Editing a minibinder against NusB

The target is the transcription antitermination protein NusB from Acetobacter.

Target sequence: MAVQTHTPQRPRTAARLAAVQALFQIDQNADFADEVIQQFIIYRFNAEQAQLSYEEGCVPSPDVQLFDSVVKKALLHRGRITELLKETLPETWPVERLDPVLRALFMASMGELLENSIPAPVLINEYMDIAHGFFSGDEPKLVNGVLDTITTKLQADTKGHNAD

Starting binder: SFLAELLDRLEERARRQRLDQIPYVRRGLDLLRRSRDDGGDEFLPFLLAPDDADGEAARRLREARRAFRFANGITQRVLERVREAVRAR

The predicted pose of the binder on its target:
Amino acid sequence: MAVQTHTPQRPRTAARLAAVQALFQIDQNADFADEVIQQFIIYRFNAEQAQLSYEEGCVPSPDVQLFDSVVKKALLHRGRITELLKETLPETWPVERLDPVLRALFMASMGELLENSIPAPVLINEYMDIAHGFFSGDEPKLVNGVLDTITTKLQADTKGHNAD
Amino acid sequence: SFLAELLDRLEERARRQRLDQIPYVRRGLDLLRRSRDDGGDEFLPFLLAPDDADGEAARRLREARRAFRFANGITQRVLERVREAVRAR
């Protein structure tokens, strides 16, 4: 029996996981984003619905504002994200055969990278933790490679404009 | 038990949310319901199957299983606990 009784809460990681789940649902059901966001806040974020989330035995409190922001940033940048994915994916991973969960993960992560609001290594680590939580094959390696390439492209654009 | 609590929570979540409208999630929920109604054992093999088979049929099953796990927050850590619970019975 494990002796640990205190698992750290990770409200920002929980928010990002929830954002990937919401984007997956929007993609699969063609639902309106505002309705899905409210469904998550009402039914997924309360203590009764928090079992089986990131930390078993804890009731995570997702950062609701971050969740809302990540979903909306992904949808705002949907066209650019899709274009960058097509340019970046290796030929062995064609976009039309991409796992729907991976597609949602890229929507969330790349939407945040395009907004450039926090350091890219922090974002990449967050989404790598999520990827490792749900994939046992080579998928996390693909996520890391794609996000590194996107970050390099965005940094090159920033240096070309003499921005910090 | 952990397994019994997990299965109850999966059904409750599906009823309270619109997850049962997602085709891949519905497939897993249908297997769960049949396993409870007729005593079959199809849900746990679906949930625990490895992701390494080749072919289009295998790909579609893998996608359904991953979608079900992901939509329900069933991480690799939760899966290991399910495997342990299955071994204990």

Every structure and binding effect below is a computed prediction, and none has been measured.

1. Problem: Explain whether changing the binder's threonine 75 to aspartate gains or loses predicted affinity compared with the starting design.

Solution: It gains predicted affinity and becomes the parent, the design that receives the next edit. In this loop position, threonine touches the target's Phe134, while aspartate touches both Phe134 and Gly133. The binder's first helix also picks up contacts with the target's Tyr43, Arg44 and Leu52. Aspartate forms no salt bridge, so the benefit may come from a better overall fit.

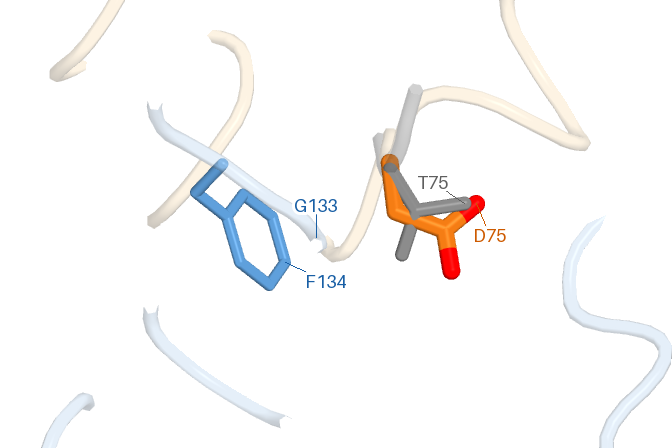
Threonine 75 to aspartate near the target's Gly133 and Phe134, with the old side chain gray, the new one orange and target residues blue. Each close-up shows one of several predicted models, with close polar atoms joined by dashes; only those that persist from model to model count as bonds in the text.

2. Problem: Would isoleucine 22 to methionine, together with alanine 67 to glutamate, tighten or loosen the modelled grip?

Solution: Loosen it greatly, so the parent stays. The binder's loop residue Ile22 lies against the target's Phe24, Gln25 and Gln28, of which methionine keeps only Gln25. In the fourth helix, Glu67 still meets the target's Phe24, but places a charge beside a hydrophobic ring. The binder shifts, and its Arg13 and Arg16 lose contacts. Either edit could be responsible.

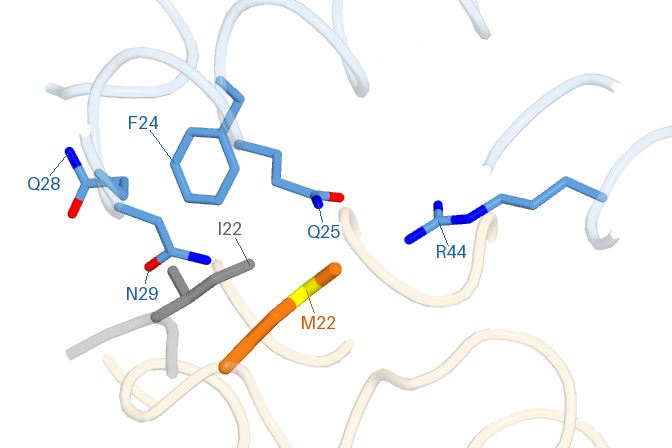
Isoleucine 22 to methionine, with the target's Phe24, Gln25 and Gln28.

3. Problem: Does arginine 13 to tyrosine leave predicted binding unchanged?

Solution: No, it falls sharply, and the edit is dropped. From the binder's first helix, Arg13 hydrogen-bonds to the target's Tyr54 and rests against its Arg44 despite their like charges. Tyrosine instead meets the target's Gln49 and Leu52, and the binder's Gln17 and Ala71 lose their hydrogen bonds to the target. A stiff ring seems a poor substitute for arginine's flexible, polar reach.

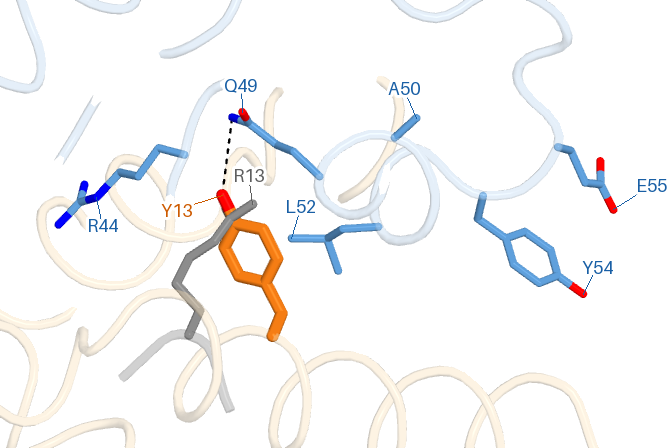
Arginine 13 to tyrosine, with the target's Arg44, Gln49, Leu52 and Tyr54.

4. Problem: Tag the prediction for the alanine 67 to arginine variant as better, worse or a tie.

Solution: Worse, by a wide margin, so Ala67 stays. Its methyl group sits against the target's Phe24, whereas with arginine the binder cannot be placed reliably. Together with the glutamate variant, this suggests that the spot has little tolerance for long, charged side chains.

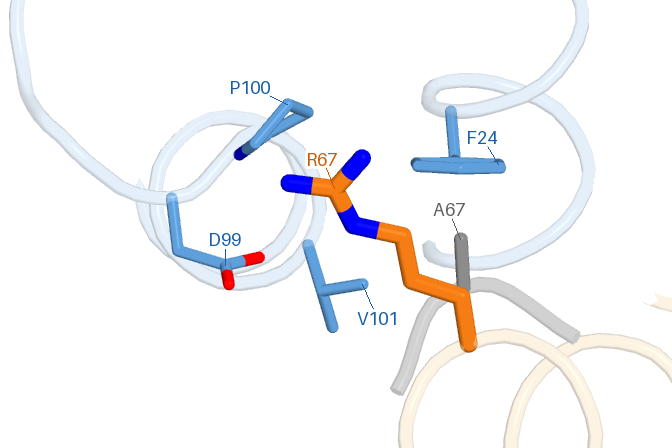
Alanine 67 to arginine, with the target's Phe24, Asp99, Pro100 and Val101.

5. Problem: Explain whether the asparagine 72 to threonine variant gains or loses predicted affinity.

Solution: It loses predicted affinity and is set aside. In the binder's fourth helix, the backbone of Asn72 hydrogen-bonds to the target's Tyr54. Threonine only grazes that residue and the target's Arg44, perhaps because its branched side chain nudges the helix. The binder's Phe70 also leaves the target's Leu17, and new contacts with the target's Val101, Gly133 and Ser136 apparently fail to compensate.

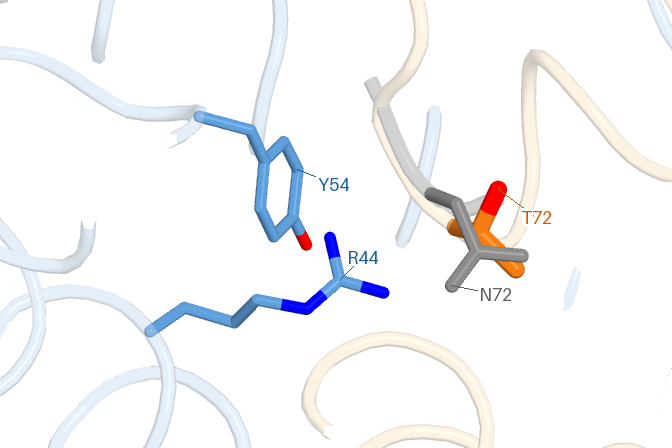
Asparagine 72 to threonine, with the target's Arg44 and Tyr54.

6. Problem: Would phenylalanine 70 to aspartate tighten or loosen the modelled grip?

Solution: Loosen it drastically, and the parent stands. Phe70 extends from the binder's fourth helix into a largely hydrophobic pocket formed by the target's Leu17, Val20, Gln21, Phe24, Val101 and Phe134, while its backbone hydrogen-bonds to that glutamine. The variant has no dependable binding position. Aspartate would presumably leave the pocket underfilled and bury a charge.

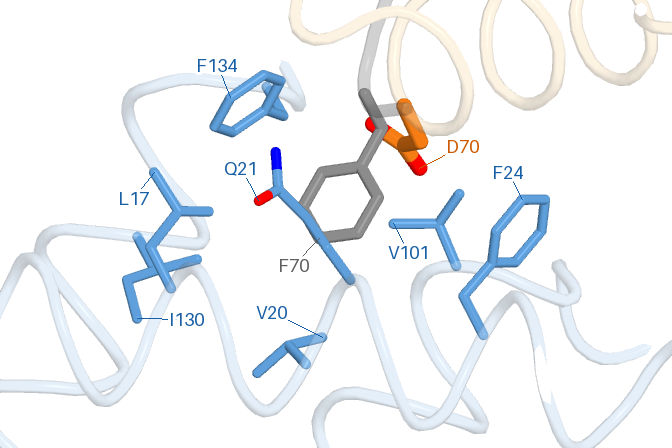
Phenylalanine 70 to aspartate, laid onto the parent's pose, with the target's Leu17, Val20, Phe24, Val101 and Phe134.

7. Problem: Do glutamine 17 to tryptophan and asparagine 72 to phenylalanine together leave predicted binding unchanged?

Solution: Yes, roughly, and neither is kept. Gln17, in the binder's first helix, touches the target's Tyr43 and Arg44 and hydrogen-bonds to its Arg44 and Gln25. Tryptophan trades those bonds for a backbone bond to the target's Gln39 and lies along its Arg44 and Gln49. The binder's Phe72 gives up the bond to the target's Tyr54 and finds no lasting partner. The two edits may offset each other, or both may matter little.

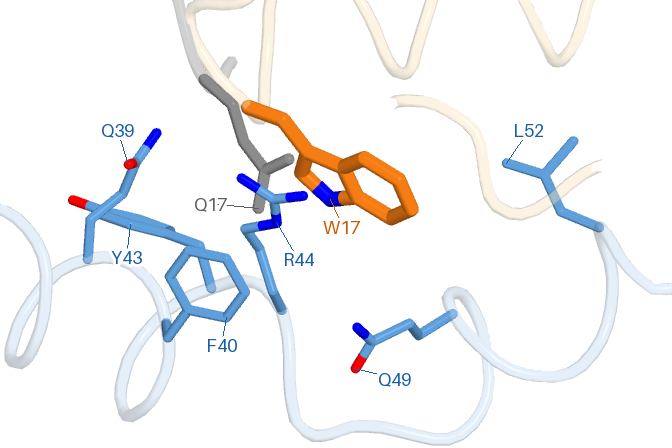
Glutamine 17 to tryptophan, with the target's Gln39, Tyr43, Arg44 and Gln49.

8. Problem: Is the variant with alanine 67 to lysine and alanine 71 to valine predicted to be better, worse or tied?

Solution: Much worse, and both edits are discarded. In the parent's fourth helix, Ala67 touches the target's Phe24 and the Ala71 backbone bonds to the target's Arg44. The variant yields no trustworthy arrangement. Lysine fits the pattern of long, charged residues faring badly at 67, although valine's share cannot be separated.

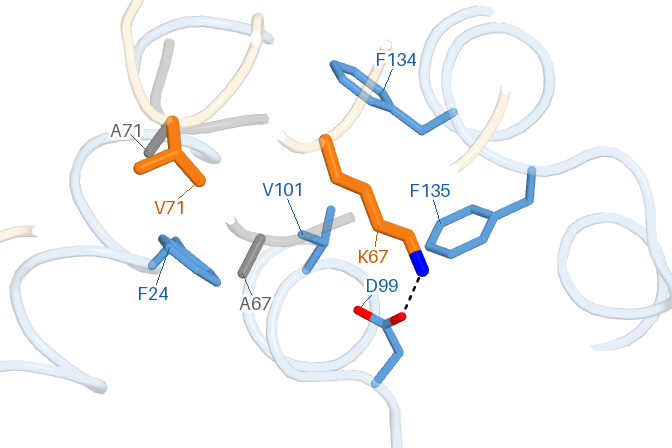
Alanine 67 to lysine and alanine 71 to valine, with the target's Phe24, Val101 and Phe134.

9. Problem: Explain whether leucine 6 to phenylalanine, paired with alanine 71 to glutamine, gains or loses predicted affinity.

Solution: The pair gains predicted affinity and makes the new parent. Phe6, in the binder's first helix, keeps leucine's contact with the target's Tyr54, now with an aromatic ring. Where alanine offered only a backbone bond to the target's Arg44, Gln71 hydrogen-bonds to that arginine and to the backbone of the target's Gln21, and lies against its Gln21 and Phe24. The binder's Arg9 also gains a bond to the target's Ser53 backbone. Both edits are plausible contributors, but neither is tested alone.

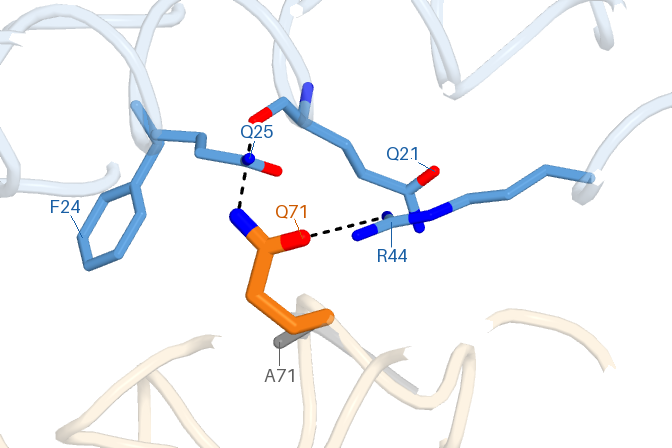
Alanine 71 to glutamine, with the target's Gln21, Phe24 and Arg44.

10. Problem: Would leucine 29 to tyrosine tighten or loosen the modelled grip?

Solution: Neither, likely, so the parent is retained. This position in the binder's second helix makes no consistent target contact with either residue. The binder's Arg13 gains hydrogen bonds to the target's Leu52 backbone and Tyr54, without a clear predicted benefit.

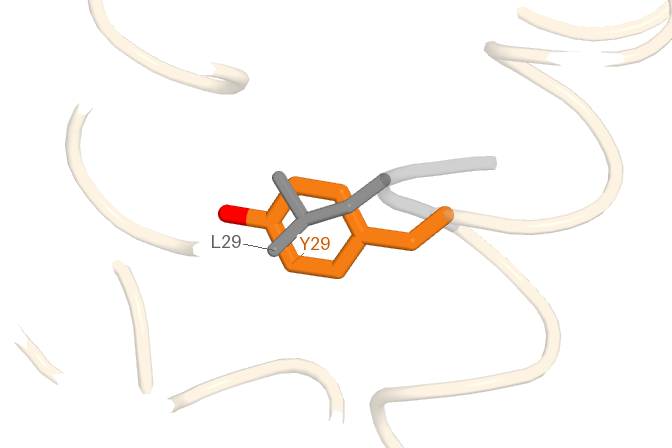
Leucine 29 to tyrosine, with no target residue near enough to draw.

11. Problem: Does serine 1 to aspartate leave predicted binding unchanged?

Solution: Yes, essentially, and the edit is not adopted. Neither residue holds a contact from the binder's amino terminus, so the added charge probably has little to act on.

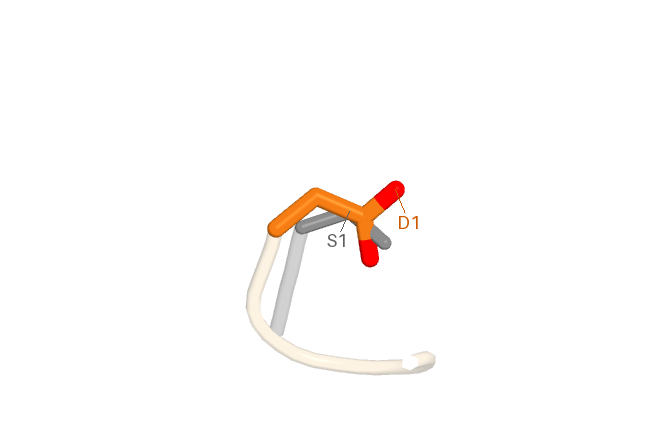
Serine 1 to aspartate, with no target residue close enough to show.

12. Problem: Tag the prediction for the arginine 9 to tyrosine variant as better, worse or a tie.

Solution: Far worse, so Arg9 remains in the binder's first helix. It hydrogen-bonds to the target's Ser53 backbone. Tyrosine loses that bond and leans on the target's Tyr54, while the binder's Leu10, Arg13 and Ile74 all stop resting against that ring. The newcomer may be displacing the residues that hold it.

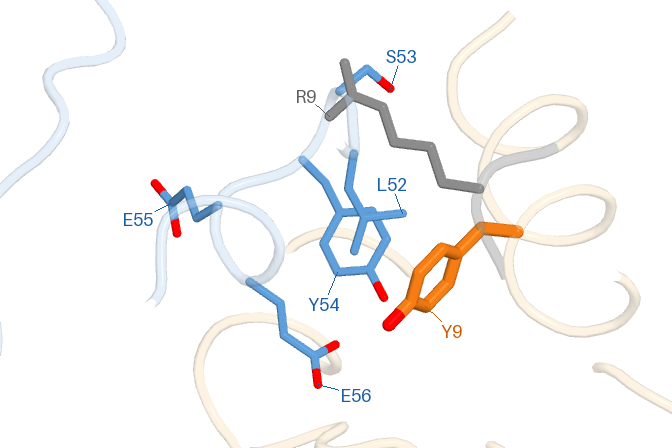
Arginine 9 to tyrosine, with the target's Leu52, Ser53 and Tyr54.

13. Problem: Explain whether the proline 45 to arginine variant gains or loses predicted affinity.

Solution: It gains predicted affinity and takes over as parent. Neither residue, in the binder's third helix, keeps contact with the target, so local contacts do not explain the result. Removing a proline may let the helix settle differently. Elsewhere, the binder's Arg13, Gln17 and Gln21 gain hydrogen bonds to the target's Tyr54, Arg44 and Gln39, respectively, while the binder's Gln71 loses its bond to that arginine.

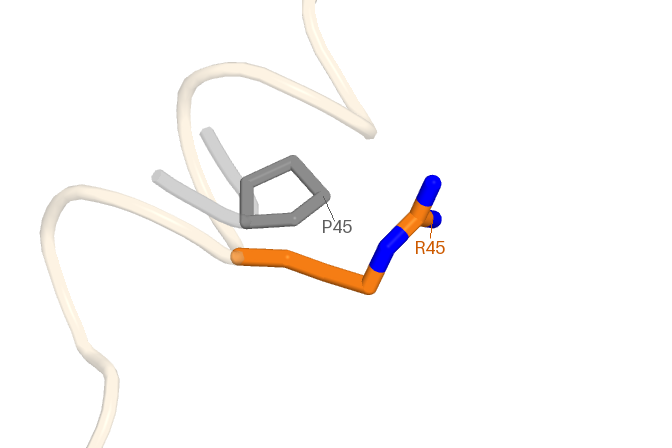
Proline 45 to arginine, with no target residue within drawing range.

14. Problem: Would phenylalanine 70 to lysine tighten or loosen the modelled grip?

Solution: Loosen it severely, and the binder keeps Phe70. Without that ring among the target's Leu17, Val20, Val101 and Phe134, no reliable placement emerges. Both charges fare badly here, which points to a need for hydrophobic bulk.

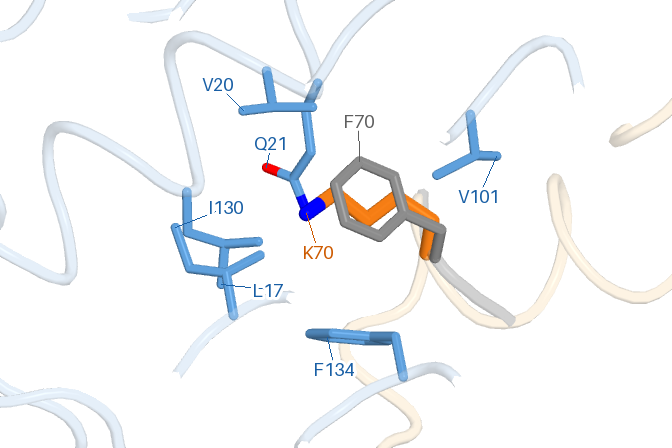
Phenylalanine 70 to lysine, laid onto the parent's pose, with the target's Leu17, Val20, Val101 and Phe134.

15. Problem: Does leucine 10 to histidine leave predicted binding unchanged?

Solution: No, it drops steeply, and the edit is rejected. Leu10, in the binder's first helix, sits against the target's Tyr54, whereas histidine only brushes the target's Leu52. The binder's Arg9 and Arg13 lose their bonds to the target's Ser53 and Tyr54. The more polar histidine probably supports this loop less well.

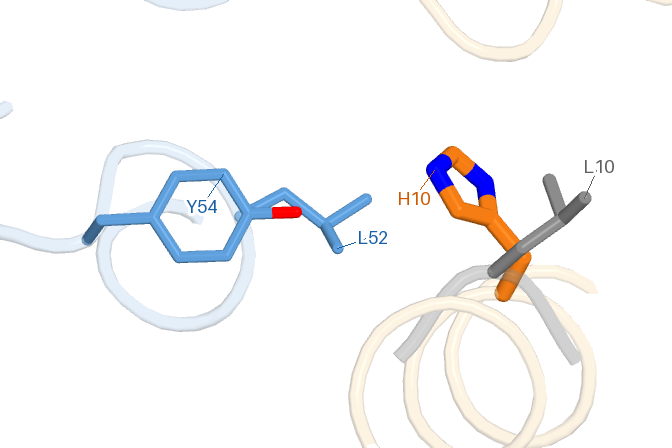
Leucine 10 to histidine, with the target's Leu52 and Tyr54.

The best design is variant 13, which carries leucine 6 to phenylalanine, proline 45 to arginine, alanine 71 to glutamine and threonine 75 to aspartate. It is predicted to bind far better than the starting design, with a confidently modelled interface.

Final binder: SFLAEFLDRLEERARRQRLDQIPYVRRGLDLLRRSRDDGGDEFLRFLLAPDDADGEAARRLREARRAFRFQNGIDQRVLERVREAVRAR

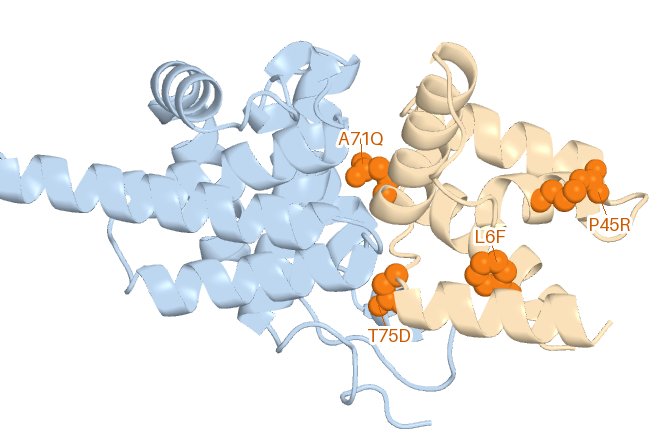
The final complex, with the target pale blue, the binder pale orange and side chains that differ from the start as orange spheres.

The predictions favor a binder that holds two parts of NusB. At the target's hydrophobic pocket, they favor the binder's Phe70 inside and a small Ala67 against the target's Phe24. Around the rim, the binder's Gln71 bonds to the target's Gln21 backbone, Asp75 meets the target's Gly133 and Phe134, and the unedited Arg66 forms salt bridges with the target's Asp99 and Glu139.

At the target's Leu52 to Tyr54 loop, they favor nonpolar side chains at binder positions 6 and 10 against the tyrosine, with Arg9 and Arg13 supplying hydrogen bonds. Away from the interface, they prefer arginine to proline at binder position 45. They argue against a charge at binder position 70, long charged residues at 67, tyrosine at 9 or 13, histidine at 10 and threonine at 72.